# Mutating a nanobody against a bacterial nucleotidyltransferase domain protein

The target is a bacterial polymerase beta nucleotidyltransferase domain-containing protein.

Target sequence: MKADEVISRVADLCREHGAKKVILYGSRAKGTAGERSDIDIAVSGGADFDELLEKVEELPTLYSVDLLNMDTCRNDLLMEDIKQYGREI

Starting nanobody, numbered sequentially along the chain: EVQLVESGGGVVQPGGSLRLSCAASGFTISKHRMTWYRQAAGIERELIASITIGGYTVYVDSVKGRFTISRDNSENTMYLQMNSLRAEDTGLYYCATRLHYYMHGRMVWGQGTLVTVSS

The predicted pose of the binder on its target:
Amino acid sequence: MKADEVISRVADLCREHGAKKVILYGSRAKGTAGERSDIDIAVSGGADFDELLEKVEELPTLYSVDLLNMDTCRNDLLMEDIKQYGREI
Amino acid sequence: EVQLVESGGGVVQPGGSLRLSCAASGFTISKHRMTWYRQAAGIERELIASITIGGYTVYVDSVKGRFTISRDNSENTMYLQMNSLRAEDTGLYYCATRLHYYMHGRMVWGQGTLVTVSS
Repeated sequence: MKADEVISRVADLCREHGAKKVILYGSRAKGTAGERSDIDIAVSGGADFDELLEKVEELPTLYSVDLLNMDTCRNDLLMEDIKQYGREI
Repeated sequence: EVQLVESGGGVVQPGGSLRLSCAASGFTISKHRMTWYRQAAGIERELIASITIGGYTVYVDSVKGRFTISRDNSENTMYLQMNSLRAEDTGLYYCATRLHYYMHGRMVWGQGTLVTVSS
């Protein structure tokens, strides 16, 4: 699977598991990503995060997917980066 | 303490085989996707193989058919069987995982084991 296909599939899984908002962040949102860069996705709105994470971790992909639960995130610098550069998907 | 320790690297002739091990402590590998990376000199670290929680395996094209990732949950250890080795397989091999609950989704890396393919 190519990176954009993985991003799309992760976004679908997020919405299927209750996410109200799905945000691409990190290097891919900033336009600085290489082909093999991590895929950084944040979710909010009461997703069933544990089940979502299990489903994302089962995807048949070589890409490393970092899934962030914004509802529980306590990293102010990361939340600022998402606010400034994140792209809702 | 969460730790990954690679072993099994060495010097081998082209066409040869090596089996790498990745011993995990402080977490249960069967609950996580486990991944092998390699890094050749002057090149970015690349993903080469991954095994999912359900045991499905994925490989980059350059190693497909030559490398086999596996795990032994009872020993909490992941393996990489490398066959038909080529000079371009030379590099530092790392195992890695993402621990979403313990490390705020940070990657955990081993220190690496060196594989040298030379005549």

All structures and binding changes here come from computed predictions of each variant's interface, not from measurement.

## Step 1: M103S

The predicted effect of M103S on binding is positive. The starting nanobody has no reliable placement on the target, so we have no methionine contacts to compare. In the variant, S103 in CDR3 makes a backbone-to-backbone hydrogen bond with target N69 and sits against target N69, T72 and C73. A small side chain probably lets the two main chains come close enough to pair. This variant becomes the working design.

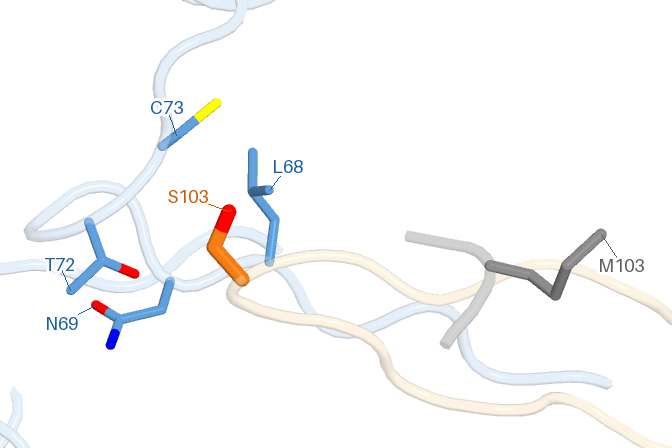
M103S beside target L68, N69, T72 and C73, with the old binder laid onto the new pose (old side chain gray, new one orange, target residues blue). Here and below, any dashes link polar atoms that lie close in one sampled model; the text follows the consensus of the predictions, so the two can differ.

## Step 2: Y56G

The Y56G form is predicted to grip the target about as tightly as the working design. Neither tyrosine nor glycine holds a consistent target contact at this CDR2 position, which may be why the ring is dispensable. We keep Y56.

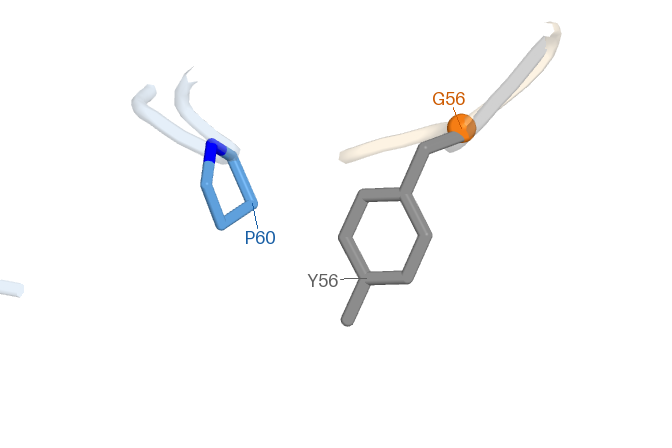
Y56G, shown with target P60.

## Step 3: R98N

Against the working design, R98N is predicted to be far weaker. R98 in CDR3 forms salt bridges with target D38 and D66, rests against the latter, and hydrogen bonds to target S64 and the backbone of V65. With asparagine, the nanobody can no longer be placed with confidence. A short, neutral amide presumably lacks both the reach and the charge to serve this acidic patch, and R98 stays.

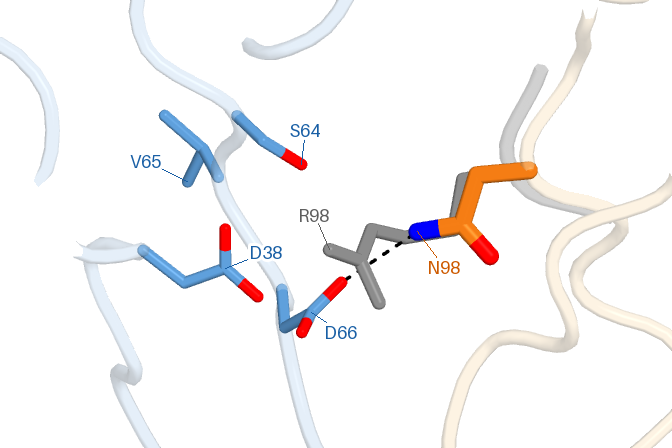
R98N, shown with target D38, S64, V65 and D66.

## Step 4: R33S

The prediction for R33S is essentially no change in binding. R33 in CDR1 lies against target E57, forms a salt bridge with it, and hydrogen bonds to the target backbone at E57, L59 and T61. Serine makes only a hydrogen bond from its own backbone to target E57, while binder T52 gains contact with target P60. That new packing may offset the lost polar network. The mutation is not carried forward.

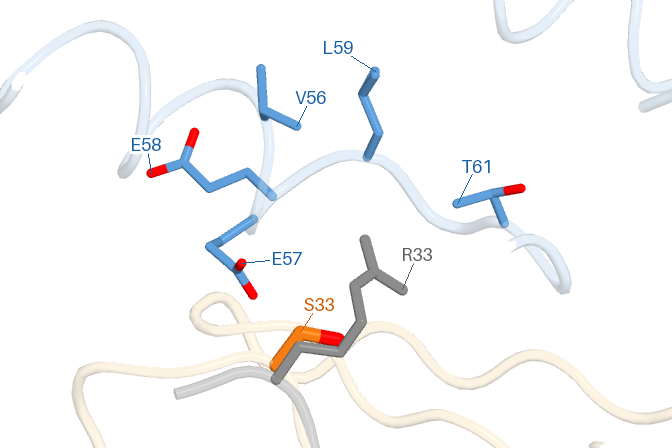
R33S, shown with target V56, E57, E58, L59 and T61.

## Step 5: R33N

For the R33N variant, predicted binding deteriorates sharply. The arginine's bonds to target E57, L59 and T61 give way to a complex with no dependable arrangement. Since serine is tolerated, losing charge or length cannot be the whole reason; perhaps the amide's shape fits poorly here. We keep R33.

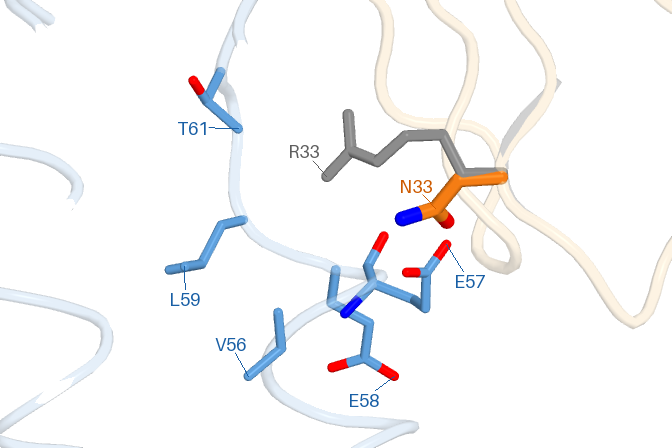
R33N laid onto the earlier design's pose, with target V56, E57, E58, L59 and T61.

## Step 6: Y102L

The computed effect of Y102L on binding is negative. Y102 in CDR3 only grazes target T72, yet with leucine the nanobody's placement becomes uncertain. So slight a contact does not explain the loss, though the ring might help shape the loop. Y102 stays.

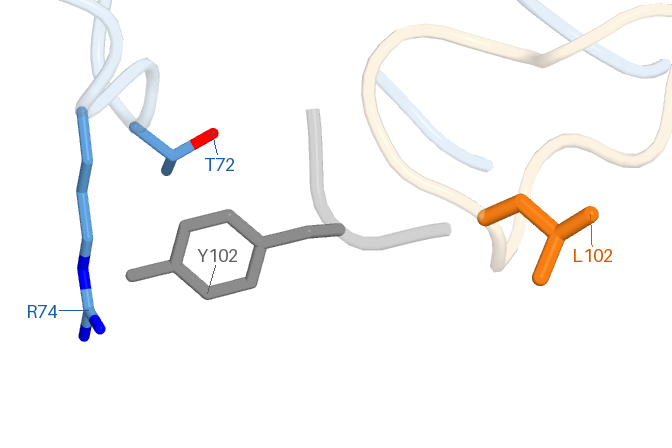
Y102L laid onto the earlier design's pose, with target T72 and R74.

## Step 7: R33I

The R33I form is predicted to hold the target far less tightly. Isoleucine's side chain cannot replace the arginine's bonds to target E57, L59 and T61, and no convincing complex emerges. Serine gives up those bonds without penalty, so the trouble may be isoleucine's branched bulk near the main chain. The working design is unchanged.

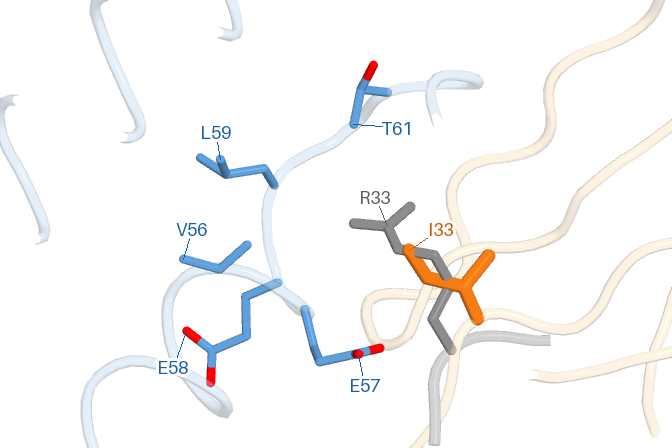
R33I, shown with target V56, E57, E58, L59 and T61.

## Step 8: Y59E

Y59E and the working design come out about equivalent in predicted binding. Tyrosine and glutamate alike only brush target L62 from this CDR2 position, so the new charge probably lies too far out to matter. We retain Y59.

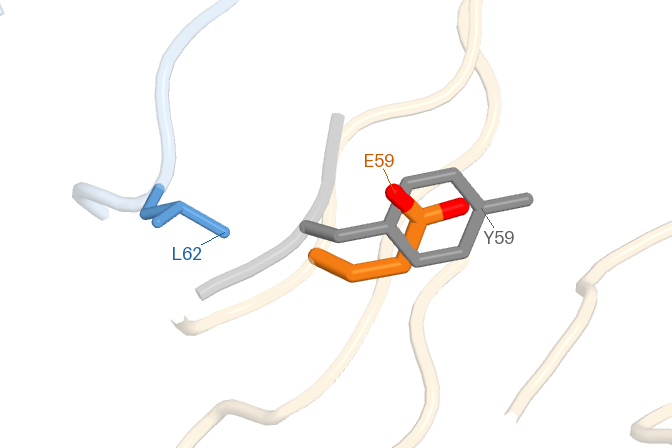
Y59E, shown with target L62.

## Step 9: T52V

The computed binding call for T52V is no real change. T52 in CDR2 leans on target E58, and the similarly shaped valine does the same. This suggests that shape counts for more than the hydroxyl at this stage. T52 stays.

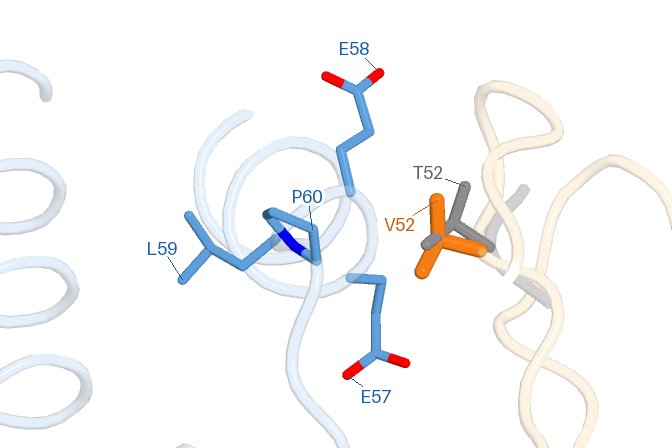
T52V, shown with target E57, E58, L59 and P60.

## Step 10: I53P

With I53P, binding is predicted to improve. I53 in CDR2 contacts target E57, whereas proline lies against both E57 and E58 at the end of a target helix. Its compact ring may suit that surface better, and its restricted backbone may steady the loop. I53P joins M103S in the working design.

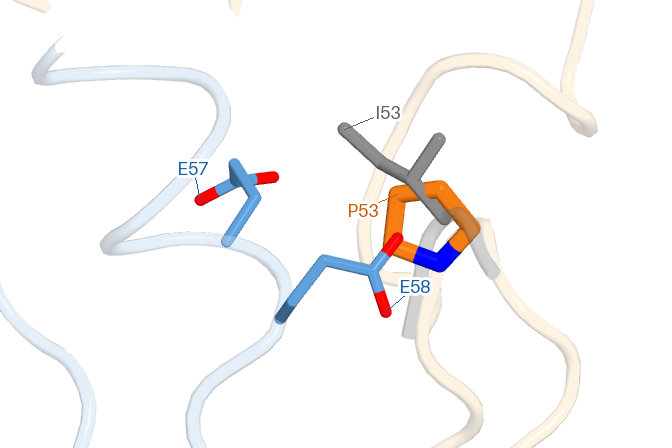
I53P, shown with target E57 and E58.

## Step 11: Y102W

The modelled effect of Y102W on binding is neutral. Both rings make only glancing contact with target F49 and T72. Taken with the leucine result, this hints that the position prefers an aromatic residue but gains nothing from a larger one. We keep Y102.

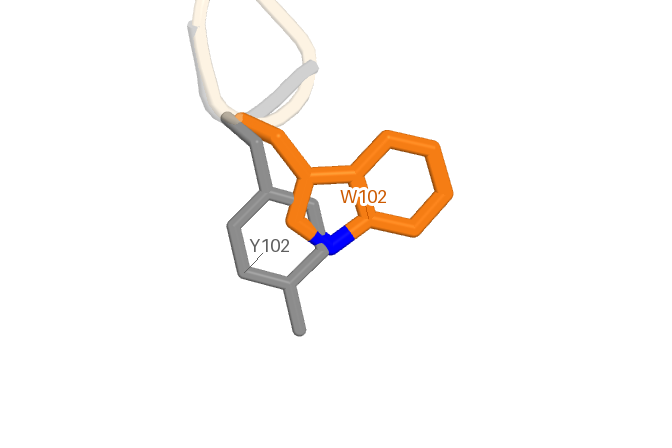
Y102W, with no target residue close enough to be drawn.

## Step 12: R33M

The R33M form is predicted to grip the target more tightly. Methionine keeps the hydrogen bond from its own backbone to target E57 and trades the arginine's bonds to the target backbone for packing against target T61. Elsewhere, binder S50 gains a hydrogen bond to the backbone of target T61, binder T52 meets target P60, and framework E46 meets target R36.

A flexible, unbranched chain may let the surrounding surfaces settle together. That would fit arginine and serine being tolerated while asparagine and isoleucine are not, although only methionine is introduced with P53 present. R33M is carried forward.

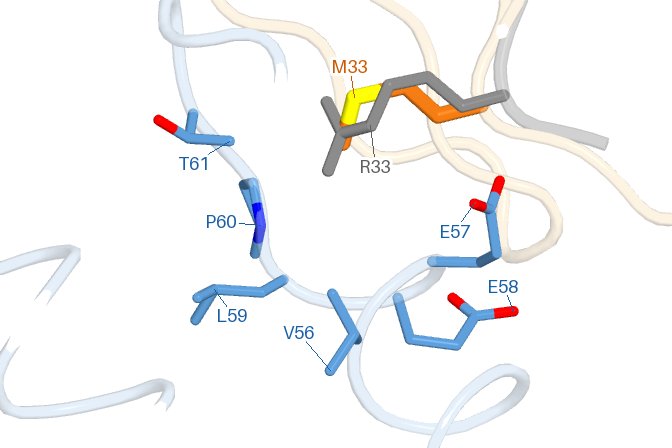
R33M, shown with target V56, E57, E58, L59, P60 and T61.

## Step 13: G54K

Compared with the working design, G54K is about equivalent in modelled binding. The hydrogen bond from this CDR2 residue's backbone to target E58 survives, and lysine adds some packing against that glutamate but no salt bridge. The main chain seems to supply what matters, and G54 stays.

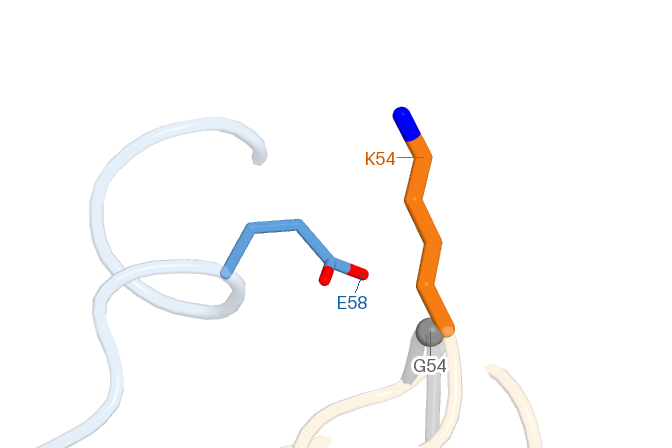
G54K, shown with target E58.

## Step 14: H100I

The binding prediction for H100I is a large loss. H100 in CDR3 nestles against target L53 and L67 and hydrogen bonds to the latter's backbone. Isoleucine keeps only the contact with target L53, and binder M33 also loses its contact with target T61. The site appears to need histidine's combination of a flat packing face and a polar nitrogen, which a purely aliphatic chain cannot offer. We keep H100.

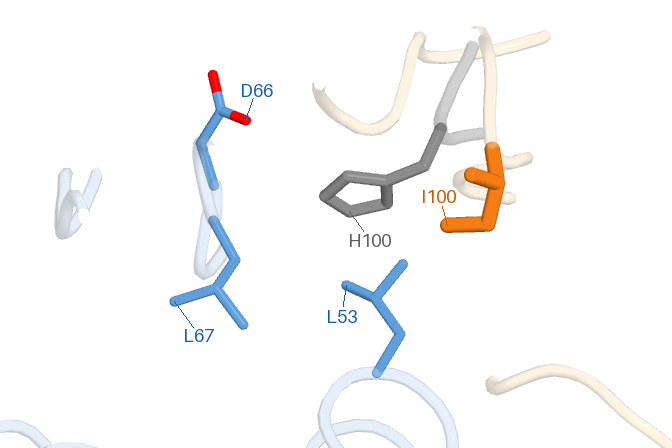
H100I, shown with target L53, D66 and L67.

## Step 15: V58I

For V58I, binding is expected to deteriorate. Both residues lie across target P60, T61 and L62 from CDR2. The differences are elsewhere: binder H100 gains contact with target F49, while binder M33 parts from target T61. The extra carbon may nudge the nanobody out of an already snug fit. V58 stays.

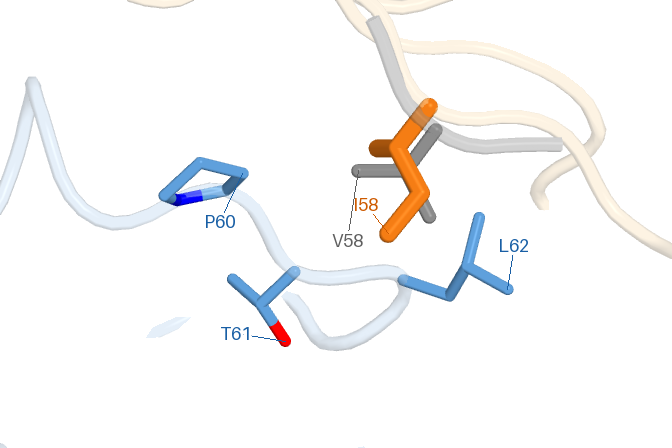
V58I, shown with target P60, T61 and L62.

## Step 16: G105A

The predicted effect of G105A on binding is strongly negative. G105 in CDR3 hydrogen bonds through its backbone to target D66. Alanine loses that bond and merely skims target D66 and L67, and binder H100 loses its bond to the backbone of target L67. Probably either there is no room for a methyl group or the loop needs glycine's backbone freedom. We keep G105.

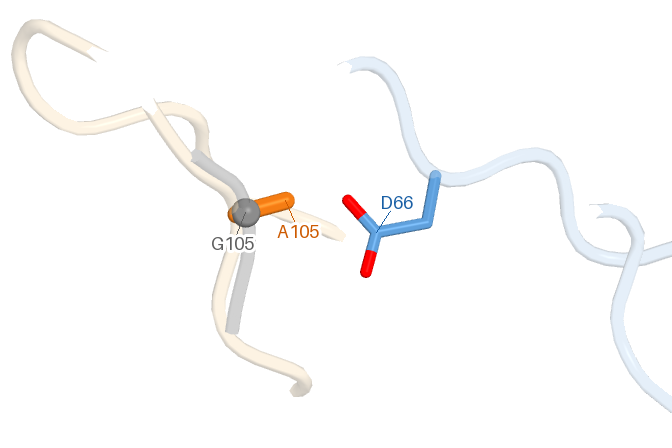
G105A, shown with target D66.

## R33M+I53P+M103S

The best design of the series carries R33M+I53P+M103S. Its predicted binding is far better than the starting nanobody's, and the interface is modelled with moderate confidence.

Final sequence: EVQLVESGGGVVQPGGSLRLSCAASGFTISKHMMTWYRQAAGIERELIASITPGGYTVYVDSVKGRFTISRDNSENTMYLQMNSLRAEDTGLYYCATRLHYYSHGRMVWGQGTLVTVSS

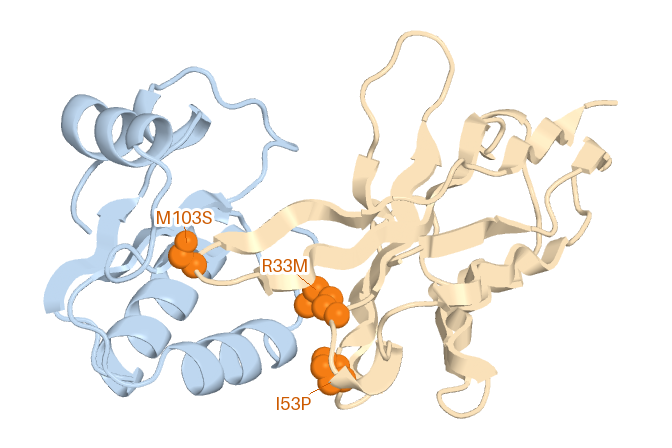
The whole final complex, with the target pale blue, the binder pale orange and the side chains of R33M+I53P+M103S as orange spheres.

## What this target wants from a binder

The predictions favor a CDR3 that hydrogen bonds along the target strand from V65 to N69. Binder R98 supplies a long, positive side chain for target D38 and D66, and binder H100 both packs and hydrogen bonds at target L67. Small residues suit the places where the binder's main chain does the bonding: serine at 103 and glycine at 105.

Against the target stretch from E57 to L62, they favor closely fitted nonpolar side chains: flexible methionine at binder position 33, proline at 53, and valine over isoleucine at 58. Binder positions 52, 54, 56 and 59 each accept the one substitution tried, without benefit.

They disfavor asparagine or isoleucine at binder position 33, a short neutral residue at 98, a purely aliphatic one at 100, leucine in place of an aromatic ring at 102, and even a methyl group at 105.